# Fitting a nanobody to a bacterial thiamine-binding protein

The target is a bacterial protein containing a thiamine-binding protein domain, modelled as this sequence: MKVMIQVSVYPLGTEKIGERVMEAIQAISDMGLETFTNPMSTTISCELEDGLEALGKMYRAIGQDGKAIMNVTVSNACG

The starting binder is a nanobody of 120 residues: QVQLQESGGGLVQPGGSLRLSCAASGSISGIESEGWYRQDPGKGRELVALIFSSGGTSYAGSVKGRFTISRDNAKNTVYLEMSSLKPEDTAVYYCNAYRIGSDGRNLFFWGQGTQVTVSS

This is the structural model for those sequences.
């Protein structure tokens, strides 16, 4: 099932928010997924199962060394 | 396009040291971060270390205190200094560069890989 996933990560207790966001993006760089980043979020175009794996990798990358919030929207209705 | 050329891999005994190099060329303006990944046969690539355009760094827990990533901007070269090497560090090591395209697309560029073998 093809989906679009919008994900926003909010690392807590750090001033290096941009670097932590880049860590999350880099954590999935080897998956061959089409991803787009804007100031508010990252969008992933993928098969559902690949997207779920990517979310796990992203969260582990930023959550192991600190607290973080991740907001996720999943849609099969985007073109 | 960004071209990445790794070098410095080889065979080393446990406890030894190696220095990997990754020379970048081509359209290197605007790179957000560079990094090293490693891959065991039959597995995905594991992130080892990142260096950001700000100069900040990040490391996998398994290599903290043993590996150091650095960049020489005059040579457009990123280094991975590996010390206290263990058999578990045996892998193909890949250099990576990350840039955001004008449309927001995340762009990743990879080198060809260099083999590091740690064996007694």
């Amino acid at each position: 099932m093809k989906v679009m996933i919008q994900v926003s990560v909010y690392p807590l207790g750090t001033e290096k928010i941009g670097e932590r966001v880049m860590e999350a993006i880099q954590a999935i760089s080897d998956m061959g997924l089409e991803t787009f980043t804007n100031p508010m979020s990252t969008t992933i175009s993928c098969e559902l199962e690949d997207g779920l794996e990517a979310l796990g990798k992203m969260y582990r990358a930023i959550g192991q060394d600190g607290k973080a919030i991740m907001n996720v929207t999943v849609s099969n209705a985007c073109g | 396009q960004v071209q990445l050329q790794e070098s410095g891999g080889g065979l080393v005994q446990p406890g030894g040291s190696l220095r990997l190099s990754c020379a970048a060329s081509g359209s290197i303006s605007g790179i957000e971060s560079e990094g090293w990944y490693r891959q065991d046969p039959g597995k995905g690539r594991e992130l080892v270390a990142l260096i950001f355009s700000s100069g900040g760094t990040s490391y996998a827990g398994s290599v903290k205190g043993r590996f150091t990533i650095s960049r020489d901007n005059a040579k457009n070269t990123v280094y991975l200094e590996m010390s206290s090497l263990k058999p578990e560090d045996t892998a193909v090591y890949y250099c990576n560069a990350y840039r955001i395209g004008s449309d927001g697309r995340n762009l990743f560029f990879w080198g060809q890989g260099t083999q590091v073998t740690v064996s007694s």

Residues are numbered sequentially along each chain, without a special antibody scheme. Every structure and binding effect described here is computed, and none is measured.

The site centres on a target helix that presents E19, R20, M22, E23, I25 and Q26, followed by the loop residues S29 and D30. On one side lies the target's E34 and a strand carrying T35, F36 and T37, and on the other are its Q64 and D65. The nanobody's CDR2 faces the acidic start of the helix, while CDR3 reaches across the helix to the strand. Framework residues Y37, R45 and W110 meet the target around S29 and D30.

## 1. What does S33D do in CDR1?

With S33D, predicted binding is unchanged. The binder's serine hydrogen-bonds to the target's Q26, and aspartate keeps that bond while also packing against the glutamine. Elsewhere, the binder's Y98 loses its contact with the target's M22, and CDR3's N106 comes away from the target's I25. The gains and losses may simply cancel. The starting design remains the reference.

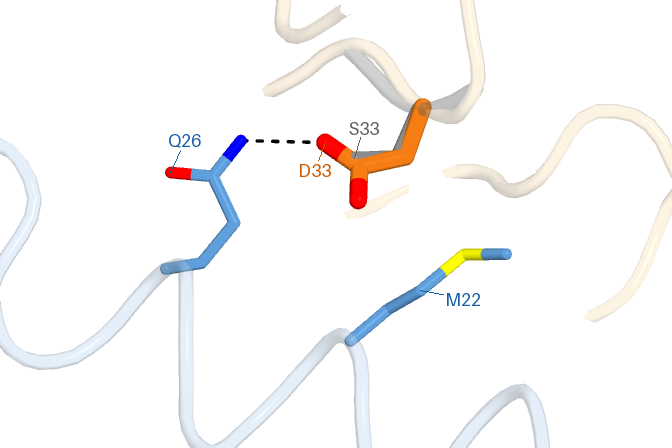
S33D near the target's M22 and Q26, with the old side chain in gray, the new one in orange and target residues in blue. The close-ups each come from a single predicted structure, whose polar contacts are dashed; some don't hold up in repeat predictions, and the text doesn't count them.

## 2. How do L50V and R105G fare together?

The mutant with L50V and R105G is predicted to bind far more weakly. In CDR2, L50 rests against the target's E23 and Q26, whereas the shorter valine only grazes Q26. In CDR3, R105 lies against the target's E34 and F36 and forms a salt bridge with E34. Glycine has no side chain to do either job. Both replacements strip away contact, so this mutant alone cannot apportion the loss, and neither is kept.

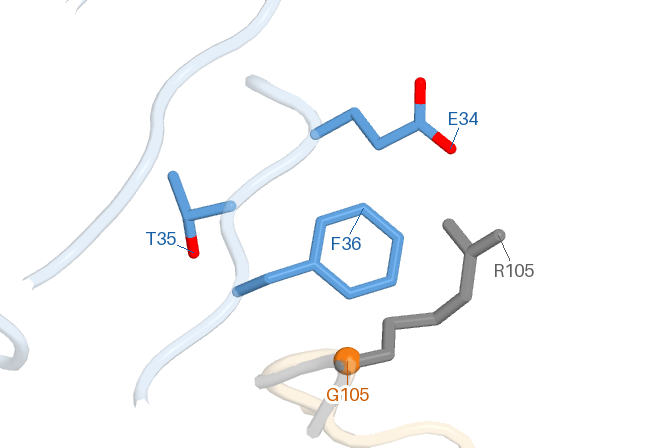
R105G beside the target's E34, T35 and F36.

## 3. What about L50V alone?

L50V by itself reduces predicted binding, though less than the pair does. Valine again falls short of the target's E23 and hardly reaches Q26, and the binder's S58 stops packing against E23 too. Leucine's extra carbon seems necessary to reach the helix, so L50 stays. The comparison also suggests that R105G contributes to the larger drop in the previous mutant.

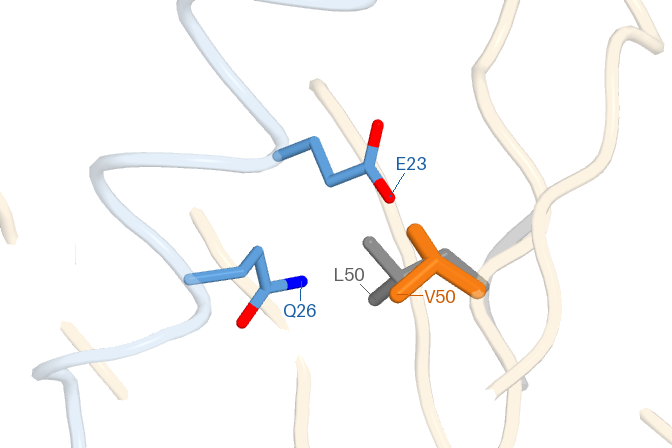
L50V opposite the target's E23 and Q26.

## 4. What happens with S58R in CDR2?

The S58R mutant is predicted to bind more tightly. Serine touches and hydrogen-bonds to the target's E23. Arginine, longer and positively charged, forms salt bridges with the target's E23 and D65 and packs against E23 and R20. That brings it close to the like charge of R20, but the acidic partners apparently more than compensate.

Nearby, the binder's Y98 gains contact with the target's Q26, while F52 in CDR2 gives up its contact with E23. This mutant becomes the best design so far, and R58 is carried forward.

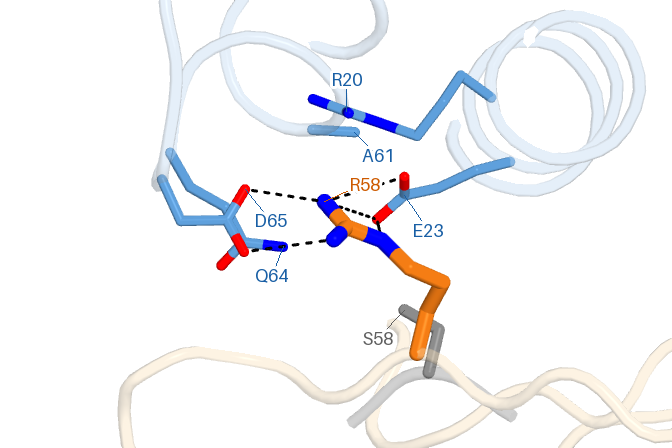
S58R among the target's R20, E23, A61, Q64 and D65.

## 5. What comes of pairing F52L with D103L?

Combining F52L and D103L reduces predicted binding. The ring of the binder's F52 covers the target's E19 and M22, but leucine reaches only E19. At binder position 103, aspartate and leucine alike merely brush the target's F36. The lost hydrophobic contact with methionine is the likelier cause, although the replacements are not tested separately. Both are dropped.

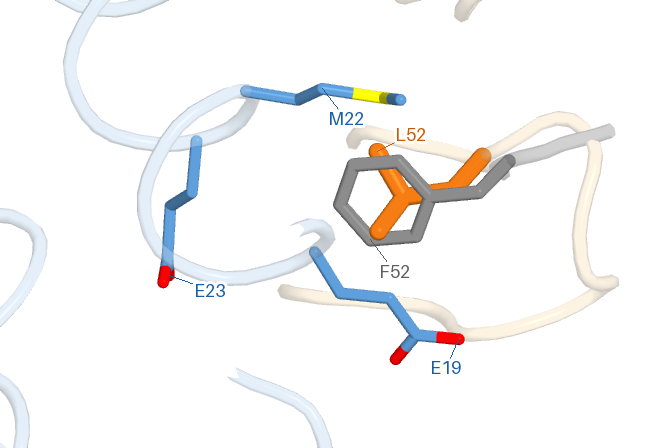
F52L facing the target's E19, M22 and E23.

## 6. How does the design respond to E32L and N106T?

With E32L and N106T, the nanobody is predicted to bind more weakly. Its E32 packs against the target's M22, which leucine scarcely touches despite being more hydrophobic. Threonine at 106 preserves the hydrogen bonding to the target's T35 and T37 but loses asparagine's contact with I25.

The effects spread further. The binder's I100 gains contact with the target's T37, but framework residue R45 lets go of D30, and CDR3's Y98 leaves Q26. Neither replacement can be singled out, and neither is retained.

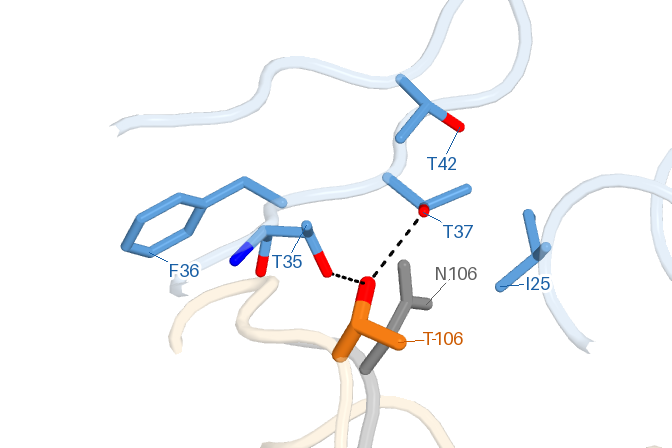
N106T with the target's I25, T35, F36, T37 and T42.

## 7. What is the effect of F52R with G104M?

For F52R plus G104M, predicted binding is sharply reduced. The mutant cannot be placed on the target with confidence, so there are no new contacts to interpret. In the best design so far, F52 lies on the target's E19 and M22, and G104 makes a backbone hydrogen bond with the target's T37. Arginine may be a poor cover for methionine, or CDR3 may need glycine's flexibility, but both ideas are conjecture. The pair is discarded.

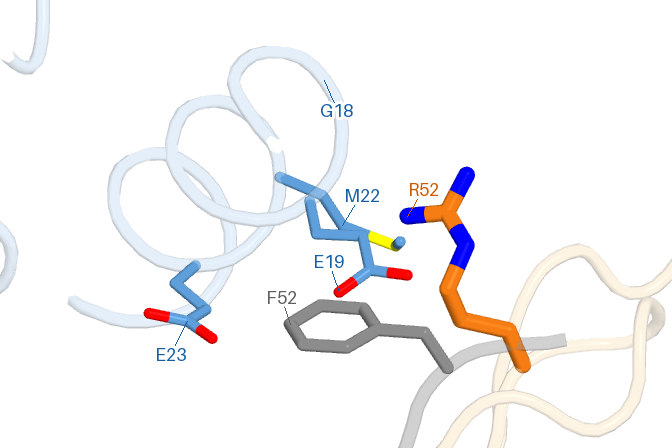
F52R near the target's G18, E19, M22 and E23.

## 8. Does the charge reversal E32K matter?

E32K leaves predicted binding about where it was. Lysine packs against the target's M22 just as glutamate does. Both have a flexible hydrocarbon stretch ahead of the charged tip, and that stretch may be all the methionine uses. The binder keeps E32.

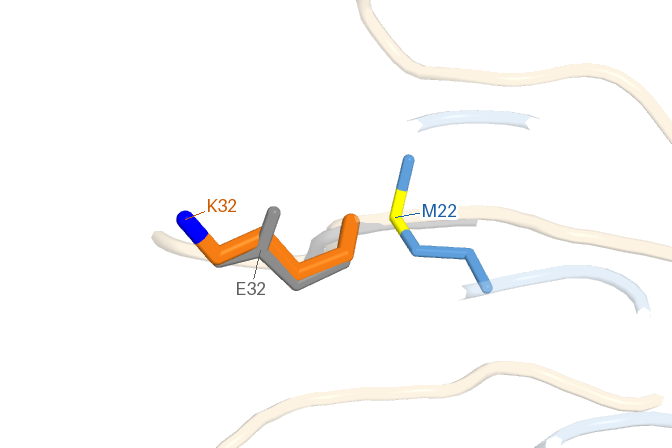
E32K next to the target's M22.

## 9. How does F52N compare?

F52N is predicted to bind much more weakly. Asparagine makes a hydrogen bond to the target's E19 but gives up the ring's packing on E19 and M22. The binder also loses the hydrogen bond from its S54 to E19, and the salt bridge from its K64 to the target's D65.

As a single replacement, this ties the loss to position 52. A small polar group seems unable to substitute for a broad hydrophobic face, which may also help seat the neighbouring residues. F52 stays.

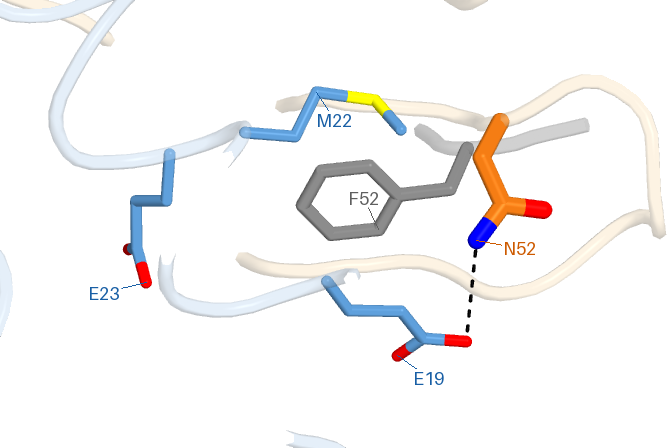
F52N opposite the target's E19, M22 and E23.

## 10. What does Y59H change?

Predicted binding is essentially unchanged by Y59H. The binder's Y59 hydrogen-bonds to the target's Q64 through its backbone, while histidine has no consistent target contact. That bond appears to contribute little. With nothing gained, tyrosine is retained.

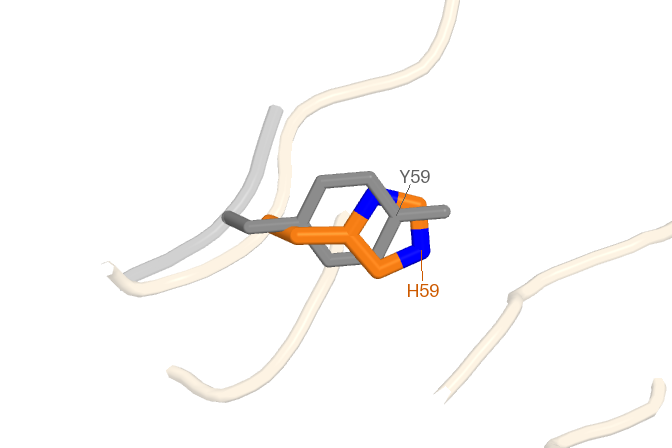
Y59H, with no target residue close enough to be drawn.

## 11. What do L50Y and G56R do together?

The mutant carrying L50Y and G56R is predicted to bind more weakly. Tyrosine packs on and hydrogen-bonds to the target's E23 but lacks leucine's contact with Q26. Where glycine hardly touches the target, R56 now lies against its K16 and E19 and forms a salt bridge with E19. Meanwhile, the binder's R58 loses contact with the target's R20, and CDR3's N96 loses its hydrogen bond to Q26.

The larger side chains may disturb the fit along the helix, though either could be responsible. A new salt bridge is no guarantee of progress, and both replacements are set aside.

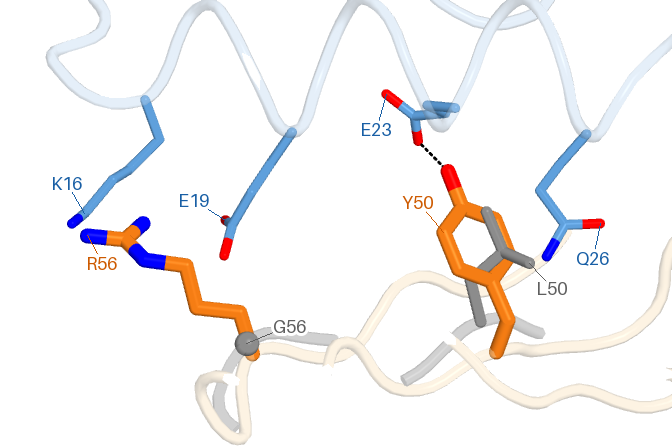
L50Y and G56R with the target's K16, E19, E23 and Q26.

## 12. Does Y59G make a difference?

With Y59G, predicted binding again holds steady. Glycine only skims the target's Q64, without the backbone hydrogen bond that tyrosine makes. Together with Y59H, this suggests that the interface needs neither that bond nor the ring. The best design so far keeps Y59.

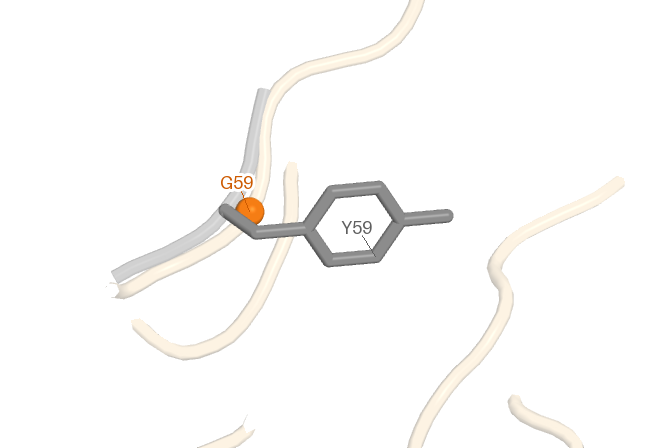
Y59G, with no target residue within drawing distance.

## 13. What happens with G35I in CDR1?

G35I reduces predicted binding. Isoleucine packs against the target's Q26, which glycine barely reaches, and the binder's L47 gains contact with the target's A27. However, the binder's L50 no longer packs on Q26, its Y37 loses a hydrogen bond to Q26, and its R45 loses the backbone hydrogen bond to D30. The branched side chain probably crowds a space that the glutamine already fills, so glycine is kept.

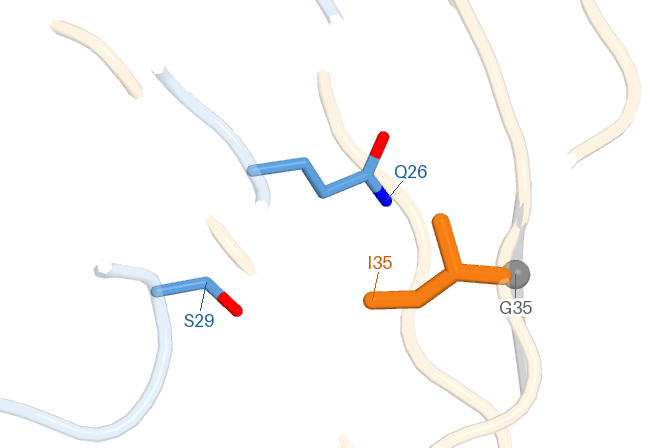
G35I beside the target's Q26 and S29.

## 14. How does F52M fare alongside R105G?

F52M with R105G gives a large drop in predicted binding. Like leucine before it, methionine at 52 touches the target's E19 but misses M22. Glycine at 105 again forfeits the packing on the target's E34 and F36, along with the salt bridge to E34. Contact is lost at both the helix and the strand, and the share of each is unknown. Neither replacement goes forward.

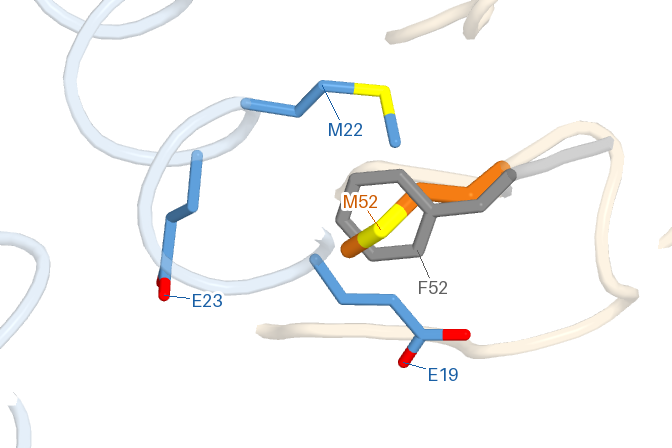
F52M facing the target's E19, M22 and E23.

## 15. What follows from N96S and D103H in CDR3?

With N96S and D103H, predicted binding is improved. The binder's N96 hydrogen-bonds to the target's Q26, whereas serine makes no lasting target contact, and framework residue Y37 loses a hydrogen bond to Q26 as well. Histidine at 103 only brushes the target's F36, as aspartate does.

These contacts do not explain the gain, and neither replacement can take the credit alone. Both join R58 in what is now the best design so far.

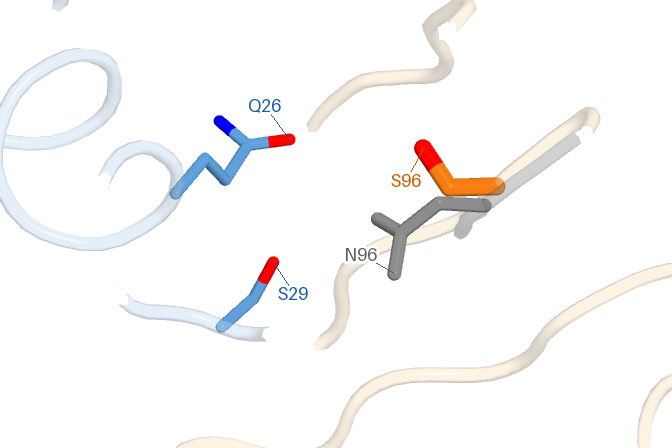
N96S near the target's Q26 and S29.

## 16. How does E32K behave in this new background?

E32K once more leaves predicted binding unchanged. Lysine and glutamate both rest against the target's M22, reinforcing the idea that the sign of the charge matters little at this binder position. E32 remains.

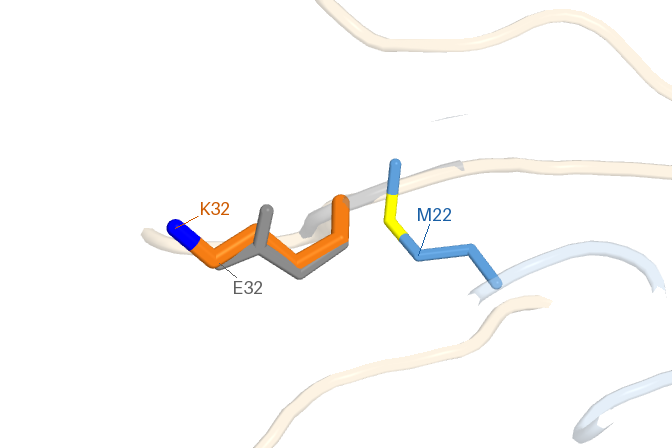
E32K alongside the target's M22.

## 17. What does R58Y do?

The R58Y mutant is predicted to bind more weakly. Tyrosine packs against the target's E23 and Q64 and hydrogen-bonds to Q64, and the binder's F52 regains contact with E23. The neutral ring avoids any repulsion from the target's R20, but it cannot form arginine's salt bridges to E23 and D65. Since arginine outperforms both serine and tyrosine, its charge probably matters more than its bulk. R58 stays.

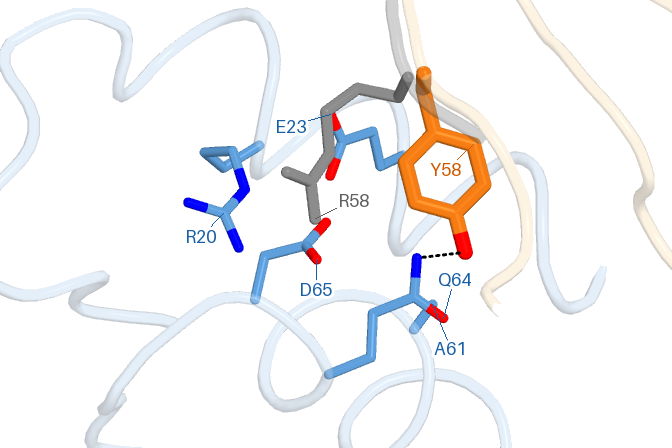
R58Y among the target's R20, E23, A61, Q64 and D65.

## What does this target want from a binder?

The best design overall carries S58R, N96S and D103H: QVQLQESGGGLVQPGGSLRLSCAASGSISGIESEGWYRQDPGKGRELVALIFSSGGTRYAGSVKGRFTISRDNAKNTVYLEMSSLKPEDTAVYYCSAYRIGSHGRNLFFWGQGTQVTVSS

It is predicted to bind more tightly than the starting nanobody, with moderate confidence in the modelled interface.

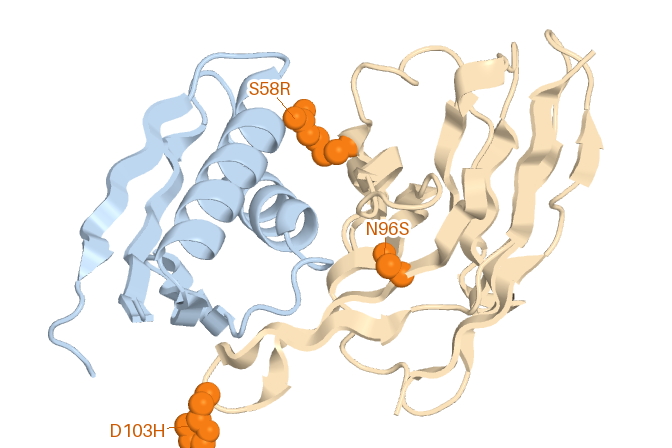
The final complex, with the target in pale blue, the binder in pale orange and the side chains that differ from the start as orange spheres.

The predictions favor a CDR2 that combines hydrophobic cover with a well-placed positive charge. Phenylalanine at 52 covers the target's E19 and M22, leucine at 50 reaches E23 and Q26, and arginine at 58 spans E23 and D65.

In CDR3, they favor keeping R105, which in the final model lies on the target's F36 without its earlier salt bridge to E34. The binder's G104 and N106 hydrogen-bond to the target strand, its Y98 and F108 cover I25 and Q26, and framework residues Y37, R45 and W110 hold S29 and D30. These contacts persist, though their individual worth is untested. S96 and H103 are supported only as a pair.

There is latitude for lysine at binder position 32, aspartate at 33, and histidine or glycine at 59. The predictions argue against shortening L50, giving up the ring of F52, removing the side chain of R105 or the charge of R58, and adding bulk at G35, where the target's Q26 appears to need room.